Shaping a Minibinder to a Bacterial SpoU-Type Methyltransferase Domain

A surface that mixes hydrocarbon with charge asks two things of a binder: to cover the nonpolar patches, and to do so without stranding polar groups away from water. The site considered here, on a bacterial tRNA/rRNA methyltransferase SpoU type domain-containing protein, is such a surface. Its helices and loops present leucine, valine, alanine and tyrosine among positively charged arginines and lysines. The structures and binding outcomes that follow are all computed predictions, with no affinity measurements behind them.

The target sequence is: MKSKLYWSHFADDPIKEQAYQQLERLPLVIVAHDIRSLYNVGALFRTAEGVLLEKIWLTGYTGRPPRKEISKTALGAEEMIPWEHTQTVAALLAELKKAGRTIYGLEYSTGSMAMDQLVLKFPAALVVGNEVDGLPQEVLTACDQVIHLPMRGAKTSLNVAVAFGAASYEFLRQWQTC

The starting design, a 68-residue minibinder, is: MKGLSLDEQRRVQFRPFIQPMADIAAANPDDEEIVEYARSTMYESIKVFLPNEDPAEVAEEFKDVLEQ

Folding the sequences together gives this model.
Amino acid sequence: MKSKLYWSHFADDPIKEQAYQQLERLPLVIVAHDIRSLYNVGALFRTAEGVLLEKIWLTGYTGRPPRKEISKTALGAEEMIPWEHTQTVAALLAELKKAGRTIYGLEYSTGSMAMDQLVLKFPAALVVGNEVDGLPQEVLTACDQVIHLPMRGAKTSLNVAVAFGAASYEFLRQWQTC
Amino acid sequence: MKGLSLDEQRRVQFRPFIQPMADIAAANPDDEEIVEYARSTMYESIKVFLPNEDPAEVAEEFKDVLEQ
């Protein structure tokens, strides 16, 4: 059941909505693990809709729709991108890997690779983590590759929504040039 | 993207990163916390994508495009 905001994106036109539903999605799912800020959760939805990826998994204590803070930043994207919640991120990552996805963890850590130096494999999953603590070791161990964004300045960390945005659009860029 | 002017390249490359934050700010003009979140996130995004550019000038260039 879709809201008035959802339909406004299609000018209340079912033909436009059906055409949207038929678009080929970027073969990427996002796993947002223990995200603290509901504003960041909503921003993740906006970016996910922008690249038109397949699905968002909200894991651990990440808040989920409906929440007014999510709605304020997602602006309806939470109705446009499929999402699910699970408490158990490890079981999810195992399922995604069994389904043939290459699992990428987004974190600047020992052994991580600059994302622009990798040929990304599809279908993929991208795991983003807590704004303060990053990804726990059990998640990093489950990743096929840990990647980071190349940083030219002195800072080595970014807001998770910004990092997710940059990473998601690199996945899109590479997929479109295959 | 090859053969596009710099302005056209910026519109294609960065609209998806800028427009969500501009949309968020425009939808919540009286909510200072959300507007600051959106502006801060937009400027940080511009710094990531255009590290040699002034974020304020880039944001200003995209305002008219975002109304289309």

The binder's first helix runs past Tyr169, Arg46 and Leu75 of the target, and its second reaches from the target's Tyr39 to Leu158 and Val162. Each variant adds one mutation to the current lead, which at the outset is the starting design, and is compared with it.

The first variant has lysine in place of Tyr37, in the binder's second helix. The tyrosine packs against the target's Tyr39, Ala43 and Thr73 and forms hydrogen bonds with Asn40 and the backbone of Tyr39. This variant's affinity probably sinks far below that of the current lead, and the mutation is dropped. No reliable bound arrangement emerges, so its contacts cannot be described. A flexible, charged chain is presumably a poor substitute for a ring that both fills space and positions a hydroxyl group.

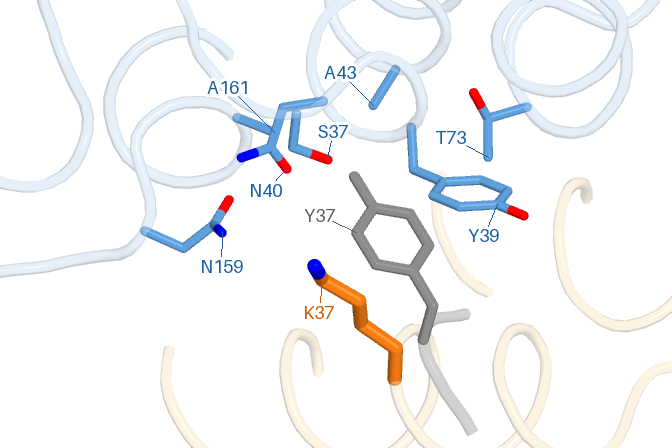
Lysine in place of binder Tyr37 near target Tyr39, Asn40, Ala43 and Thr73, with the old side chain gray, the new one orange and the target's residues blue. Throughout, dashed lines are the polar contacts of just the one model drawn; the text follows the consensus of the predictions, so the two can differ.

Leucine in place of Ile34 alters a residue of the same helix that rests against the target's Tyr39 and Lys72. The predicted effect on binding is neutral, and the lead is unchanged. Leucine keeps both partners, as might be expected of an isomer with similar nonpolar bulk. Elsewhere, binder Phe17 gains packing on target Thr47 and Val51, while binder Asn28 loses its hydrogen bond to the backbone of target Lys72.

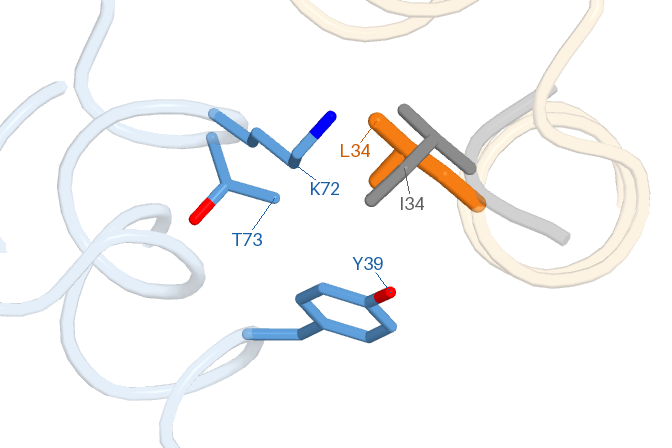
Leucine in place of binder Ile34, with target Tyr39, Lys72 and Thr73.

In the first helix, arginine in place of Asp23 reverses a charge that forms a salt bridge with the target's Arg46. What follows for modelled binding is no net effect, so aspartate stays. The arginine loses the bridge and only grazes target Leu75. An exposed ion pair competes with hydration of its two charges, which may explain why this one can be given up so cheaply.

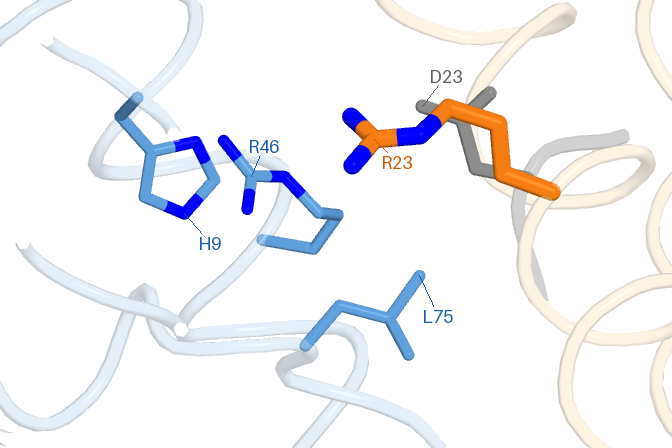
Arginine in place of binder Asp23, with target Arg46 and Leu75.

Glutamine in place of Thr41 lengthens a side chain in the second helix that only brushes the target's Val162. Here the prediction is that binding is flat, and the mutation is not kept. Glutamine does reach far enough to pack against target Asn159 and Val162. However, binder Val48 loses its packing on Val162, and binder Asn52 its hydrogen bond to target Arg152, so the gains and losses may cancel.

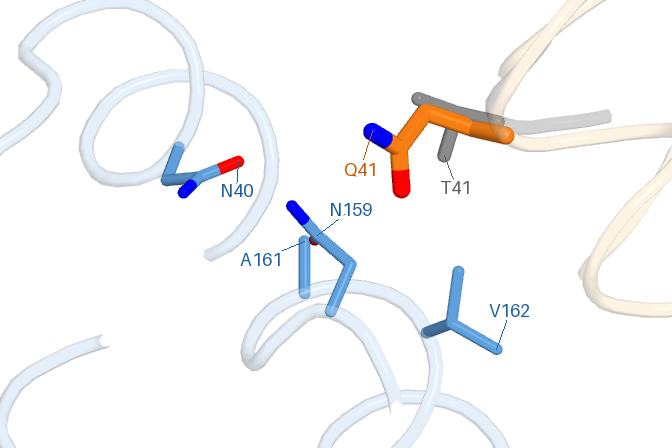
Glutamine in place of binder Thr41, with target Asn40, Asn159, Ala161 and Val162.

Another variant carries phenylalanine in place of Pro51, a residue in the loop after the second helix that lies just within reach of the target's Arg152. Its affinity probably falls below that of the current lead, which is retained. The variant has no dependable modelled position on the target. Since proline contributes so little direct contact, its value may lie in restricting the shape of the loop, although the bulk of phenylalanine could also be at fault.

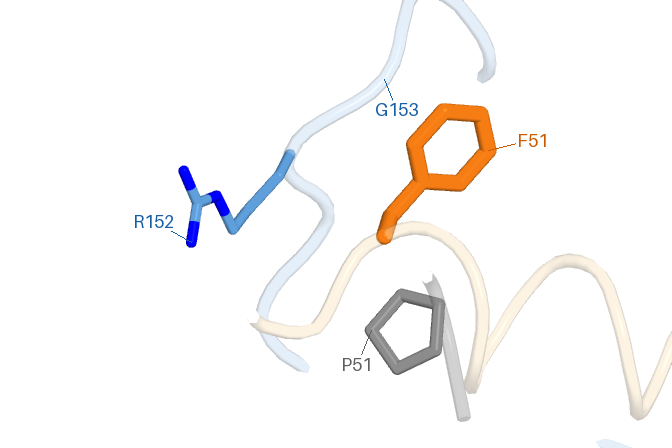
Phenylalanine in place of binder Pro51, with target Arg152 and Gly153.

Glutamate in place of Tyr37 puts a negative charge where the ring packs and hydrogen-bonds around the target's Tyr39, Asn40 and Ala43. The computed effect on binding is unfavorable, and tyrosine stays. Once again the bound arrangement is too uncertain to interpret. With charges of both signs faring poorly, the likely common cause is the loss of the aromatic side chain, perhaps compounded by the cost of burying a charge.

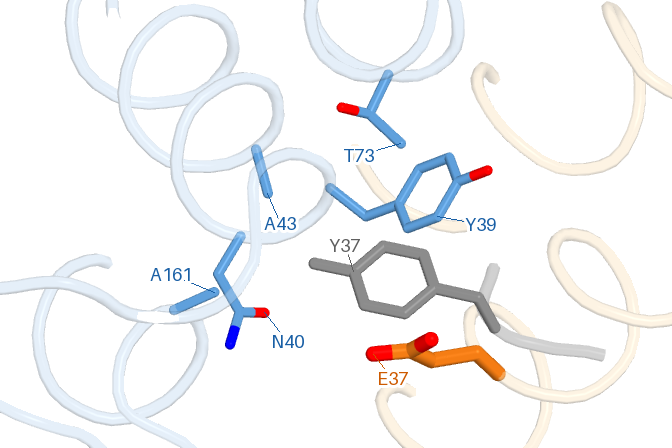
Glutamate in place of binder Tyr37, with target Tyr39, Asn40, Ala43 and Thr73.

The binder is next changed by leucine in place of Pro20, which sits within the first helix and packs against the target's Arg46. The predicted result is enhanced binding, and this variant becomes the current lead. Leucine also packs on Arg46, and binder Phe17 now meets target Thr47, although the salt bridge from binder Asp23 disappears. Proline lacks the backbone amide hydrogen that a regular helix uses, so leucine may steady the helix while giving the arginine's hydrocarbon stem a surface to lie against.

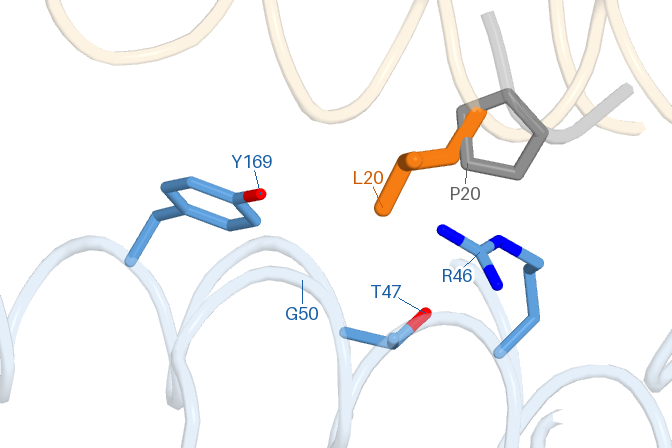
Leucine in place of binder Pro20, with target Arg46, Thr47, Gly50 and Tyr169.

One helical turn away, tryptophan in place of Phe17 enlarges a ring that packs on the target's Thr47, Gly165 and Tyr169. Predicted binding is sharply up, and the mutation joins Leu20 in the current lead. Tryptophan still covers Gly165 and Tyr169, extends to target Val162 and forms a hydrogen bond with Thr47. Elsewhere, binder Gln9 gains a hydrogen bond to target Arg173, while target Arg46 bonds to the backbone of Leu20 and recovers its bridge with Asp23. Glycine leaves room on a helix surface for a broad ring, and in this background the indole may help seat the whole first helix.

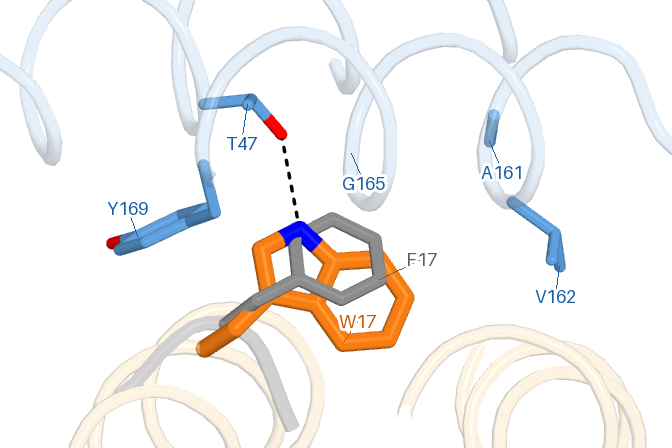
Tryptophan in place of binder Phe17, with target Thr47, Val162, Gly165 and Tyr169.

Glutamate in place of Asp23 adds one methylene group to the binder side chain that pairs with the target's Arg46. This variant's affinity probably sinks far below that of the current lead, and it is set aside. The salt bridge survives, but the backbone hydrogen bond from binder Leu20 to Arg46 is lost, as are the contacts of binder Gln9 with target Arg173. Perhaps the longer acid keeps its partner only by shifting the arginine or the helix. Arginine was tolerated here in the starting design, so the difficulty seems to concern the geometry of this pairing in this lead more than any strict need for aspartate.

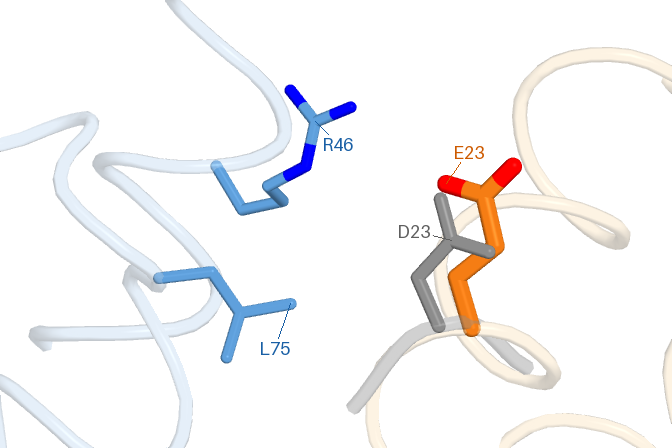
Glutamate in place of binder Asp23, with target Arg46 and Leu75.

Glutamine in place of Pro16 changes a residue of the first helix that has no consistent contact with the target in the current lead. The predicted effect on binding is favorable, and the variant takes over as lead. Glutamine itself only skims target Tyr169. Farther off, binder Met21 gains packing on target Ala43 and binder Glu44 on Leu158 and Asn159, while binder Tyr37 loses touch with target Thr73. As at position 20, the benefit plausibly comes from removing a proline from a helix.

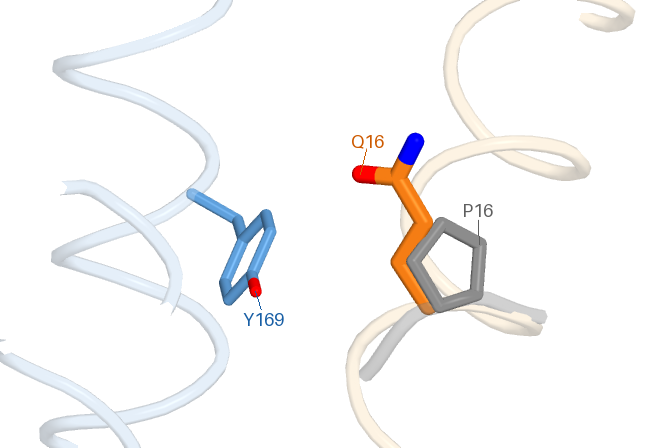
Glutamine in place of binder Pro16, with target Tyr169.

Earlier in that helix, valine in place of Arg10 removes a positive charge lying close to the target's Arg173. No net effect on binding is predicted, and the lead keeps its arginine. Valine makes only marginal contact with Arg173, and binder Glu44 loses its hold on target Leu158 and Asn159. The repulsion may be weak in water to begin with, or its relief may be offset by those losses.

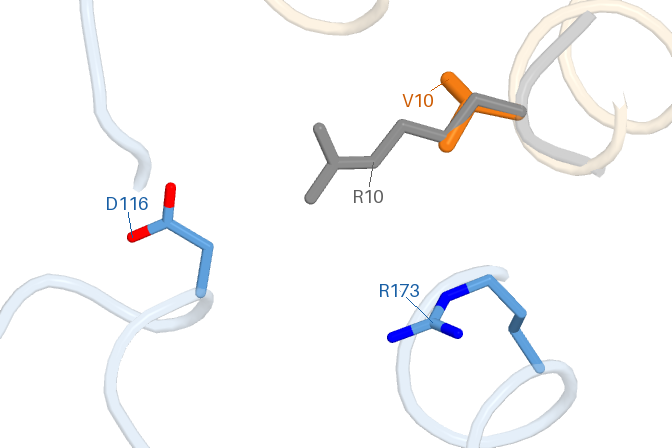
Valine in place of binder Arg10, with target Asp116 and Arg173.

Serine in place of Glu44 shortens a residue of the second helix that packs against the target's Leu158, Asn159 and Val162 and hydrogen-bonds to the backbone of Asn159. Computed binding is flat, and the mutation is not carried forward. Serine scarcely reaches Asn159 and Val162. The contacts do not readily explain this tolerance, though glutamate may pay about as much to shed water as it recovers at the interface.

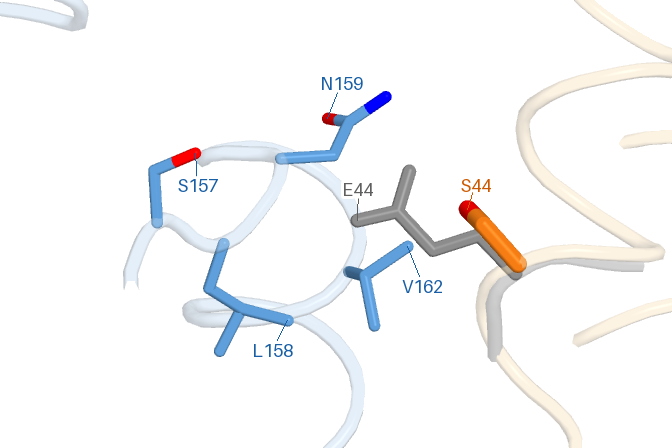
Serine in place of binder Glu44, with target Leu158, Asn159 and Val162.

With serine in place of Thr41, the binder gives up a methyl group from a residue that lightly touches the target's Asn159, Ala161 and Val162. The variant's affinity probably stays level with that of the current lead, so threonine remains. Serine likewise makes only faint contact with Asn159 and Val162. Taken with the earlier glutamine, this suggests a position with room for polar side chains of different sizes.

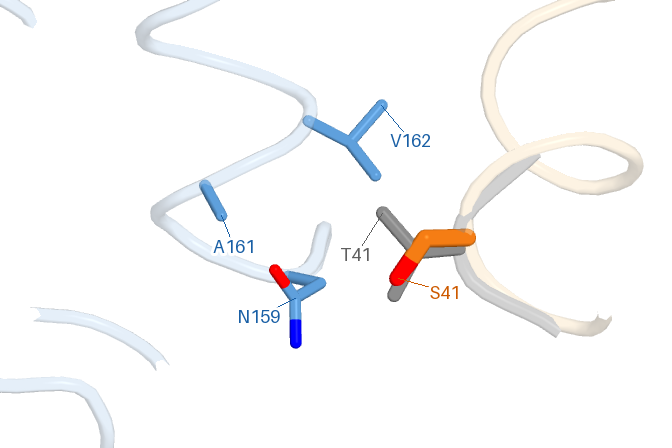
Serine in place of binder Thr41, with target Asn159, Ala161 and Val162.

Aspartate in place of Glu33 shortens an acid near the start of the second helix that packs against the target's Tyr39 and hydrogen-bonds to it. The predicted effect on binding is neutral, and the lead stands. Aspartate loses the hydrogen bond and hardly meets the ring. That bond probably adds little, perhaps because water can satisfy both groups about as well.

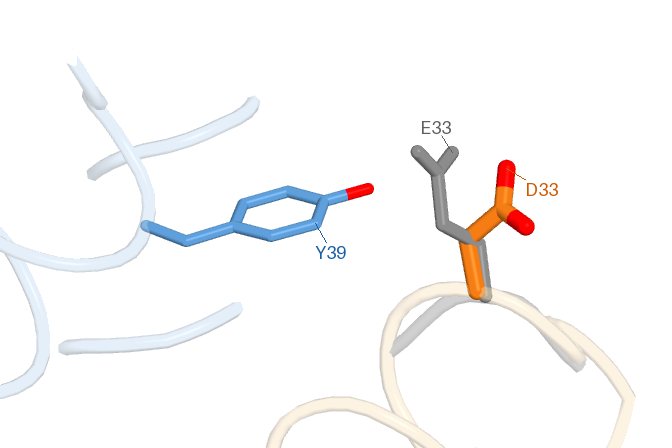
Aspartate in place of binder Glu33, with target Tyr39.

The neighboring position is changed by methionine in place of Ile34, whose branched side chain lies against the target's Tyr39 and Lys72. No net change in binding is expected, and isoleucine is retained. Methionine packs on the same residues, just as leucine does. A nonpolar side chain of about this size appears to suffice, whatever its branching.

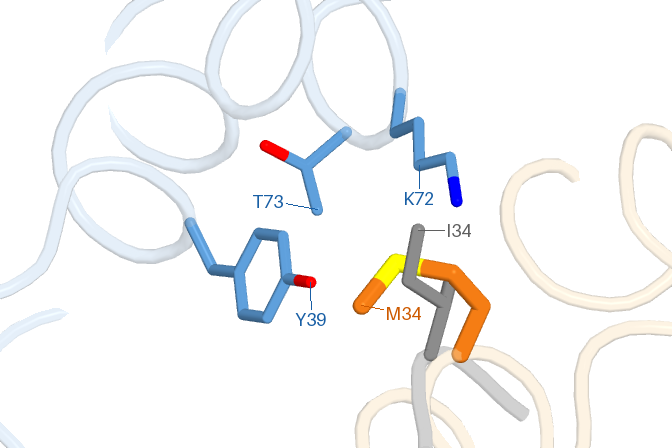
Methionine in place of binder Ile34, with target Tyr39, Lys72 and Thr73.

Phenylalanine in place of Trp17 restores the original ring where tryptophan hydrogen-bonds to the target's Thr47 and packs on Ala161, Val162, Gly165 and Tyr169. Predicted binding is flat, and tryptophan stays in the lead. Phenylalanine keeps Gly165 and Tyr169 but gives up the other partners, while binder Gln16 now packs on Tyr169 and binder Ile24 on target Leu75. The large earlier gain from tryptophan arose with proline still at position 16. Tryptophan and Gln16 may therefore be overlapping ways of seating the same helix, though the contacts alone cannot establish this.

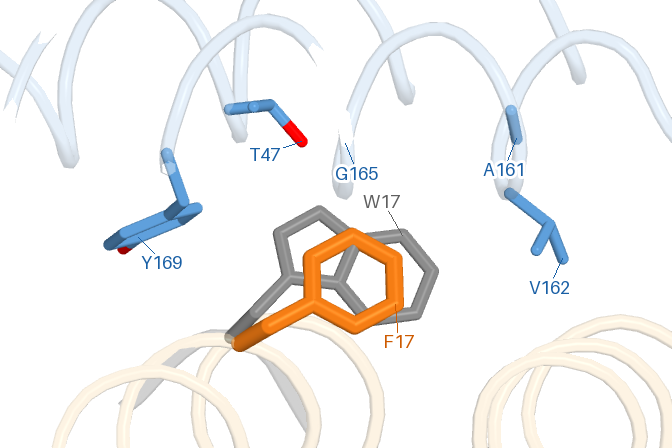
Phenylalanine in place of binder Trp17, with target Thr47, Ala161, Val162, Gly165 and Tyr169.

The best design overall carries Gln16, Trp17 and Leu20, all in the first helix. It is predicted to bind far better than the starting design, and its interface is modelled with confidence.

Its sequence is: MKGLSLDEQRRVQFRQWIQLMADIAAANPDDEEIVEYARSTMYESIKVFLPNEDPAEVAEEFKDVLEQ

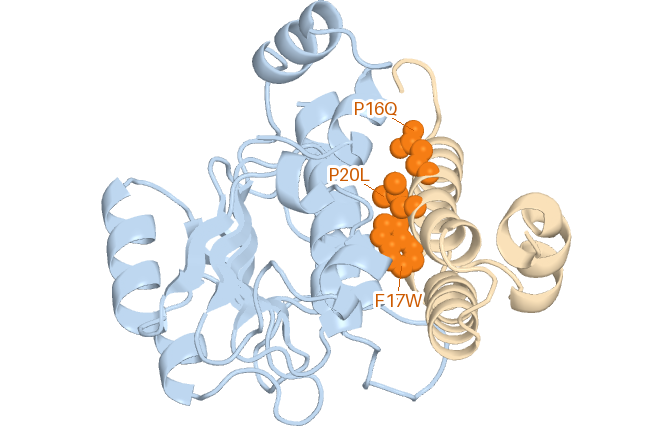
The final complex, with the target pale blue, the binder pale orange and the side chains that differ from the start shown as orange spheres.

For this target, the predictions favor a first helix free of proline at binder positions 16 and 20, with leucine at 20 against the target's Arg46. They favor an aromatic ring at 17 over target Gly165 and Tyr169, where tryptophan reaches furthest but phenylalanine does about as well once Gln16 is present. In the second helix they favor tyrosine at 37, beside target Tyr39, Asn40 and Ala43, and accept any of the tested nonpolar side chains at 34. Binder Val48 and Phe49 cover the nonpolar surface around target Val162 and Ala166, although neither was varied.

Binder positions 10, 33, 41 and 44 appear forgiving. The changes to avoid, on these predictions, are a charged residue at 37, phenylalanine in place of the loop proline at 51, and glutamate at 23 alongside Trp17 and Leu20, where keeping the salt bridge does not preserve the surrounding fit.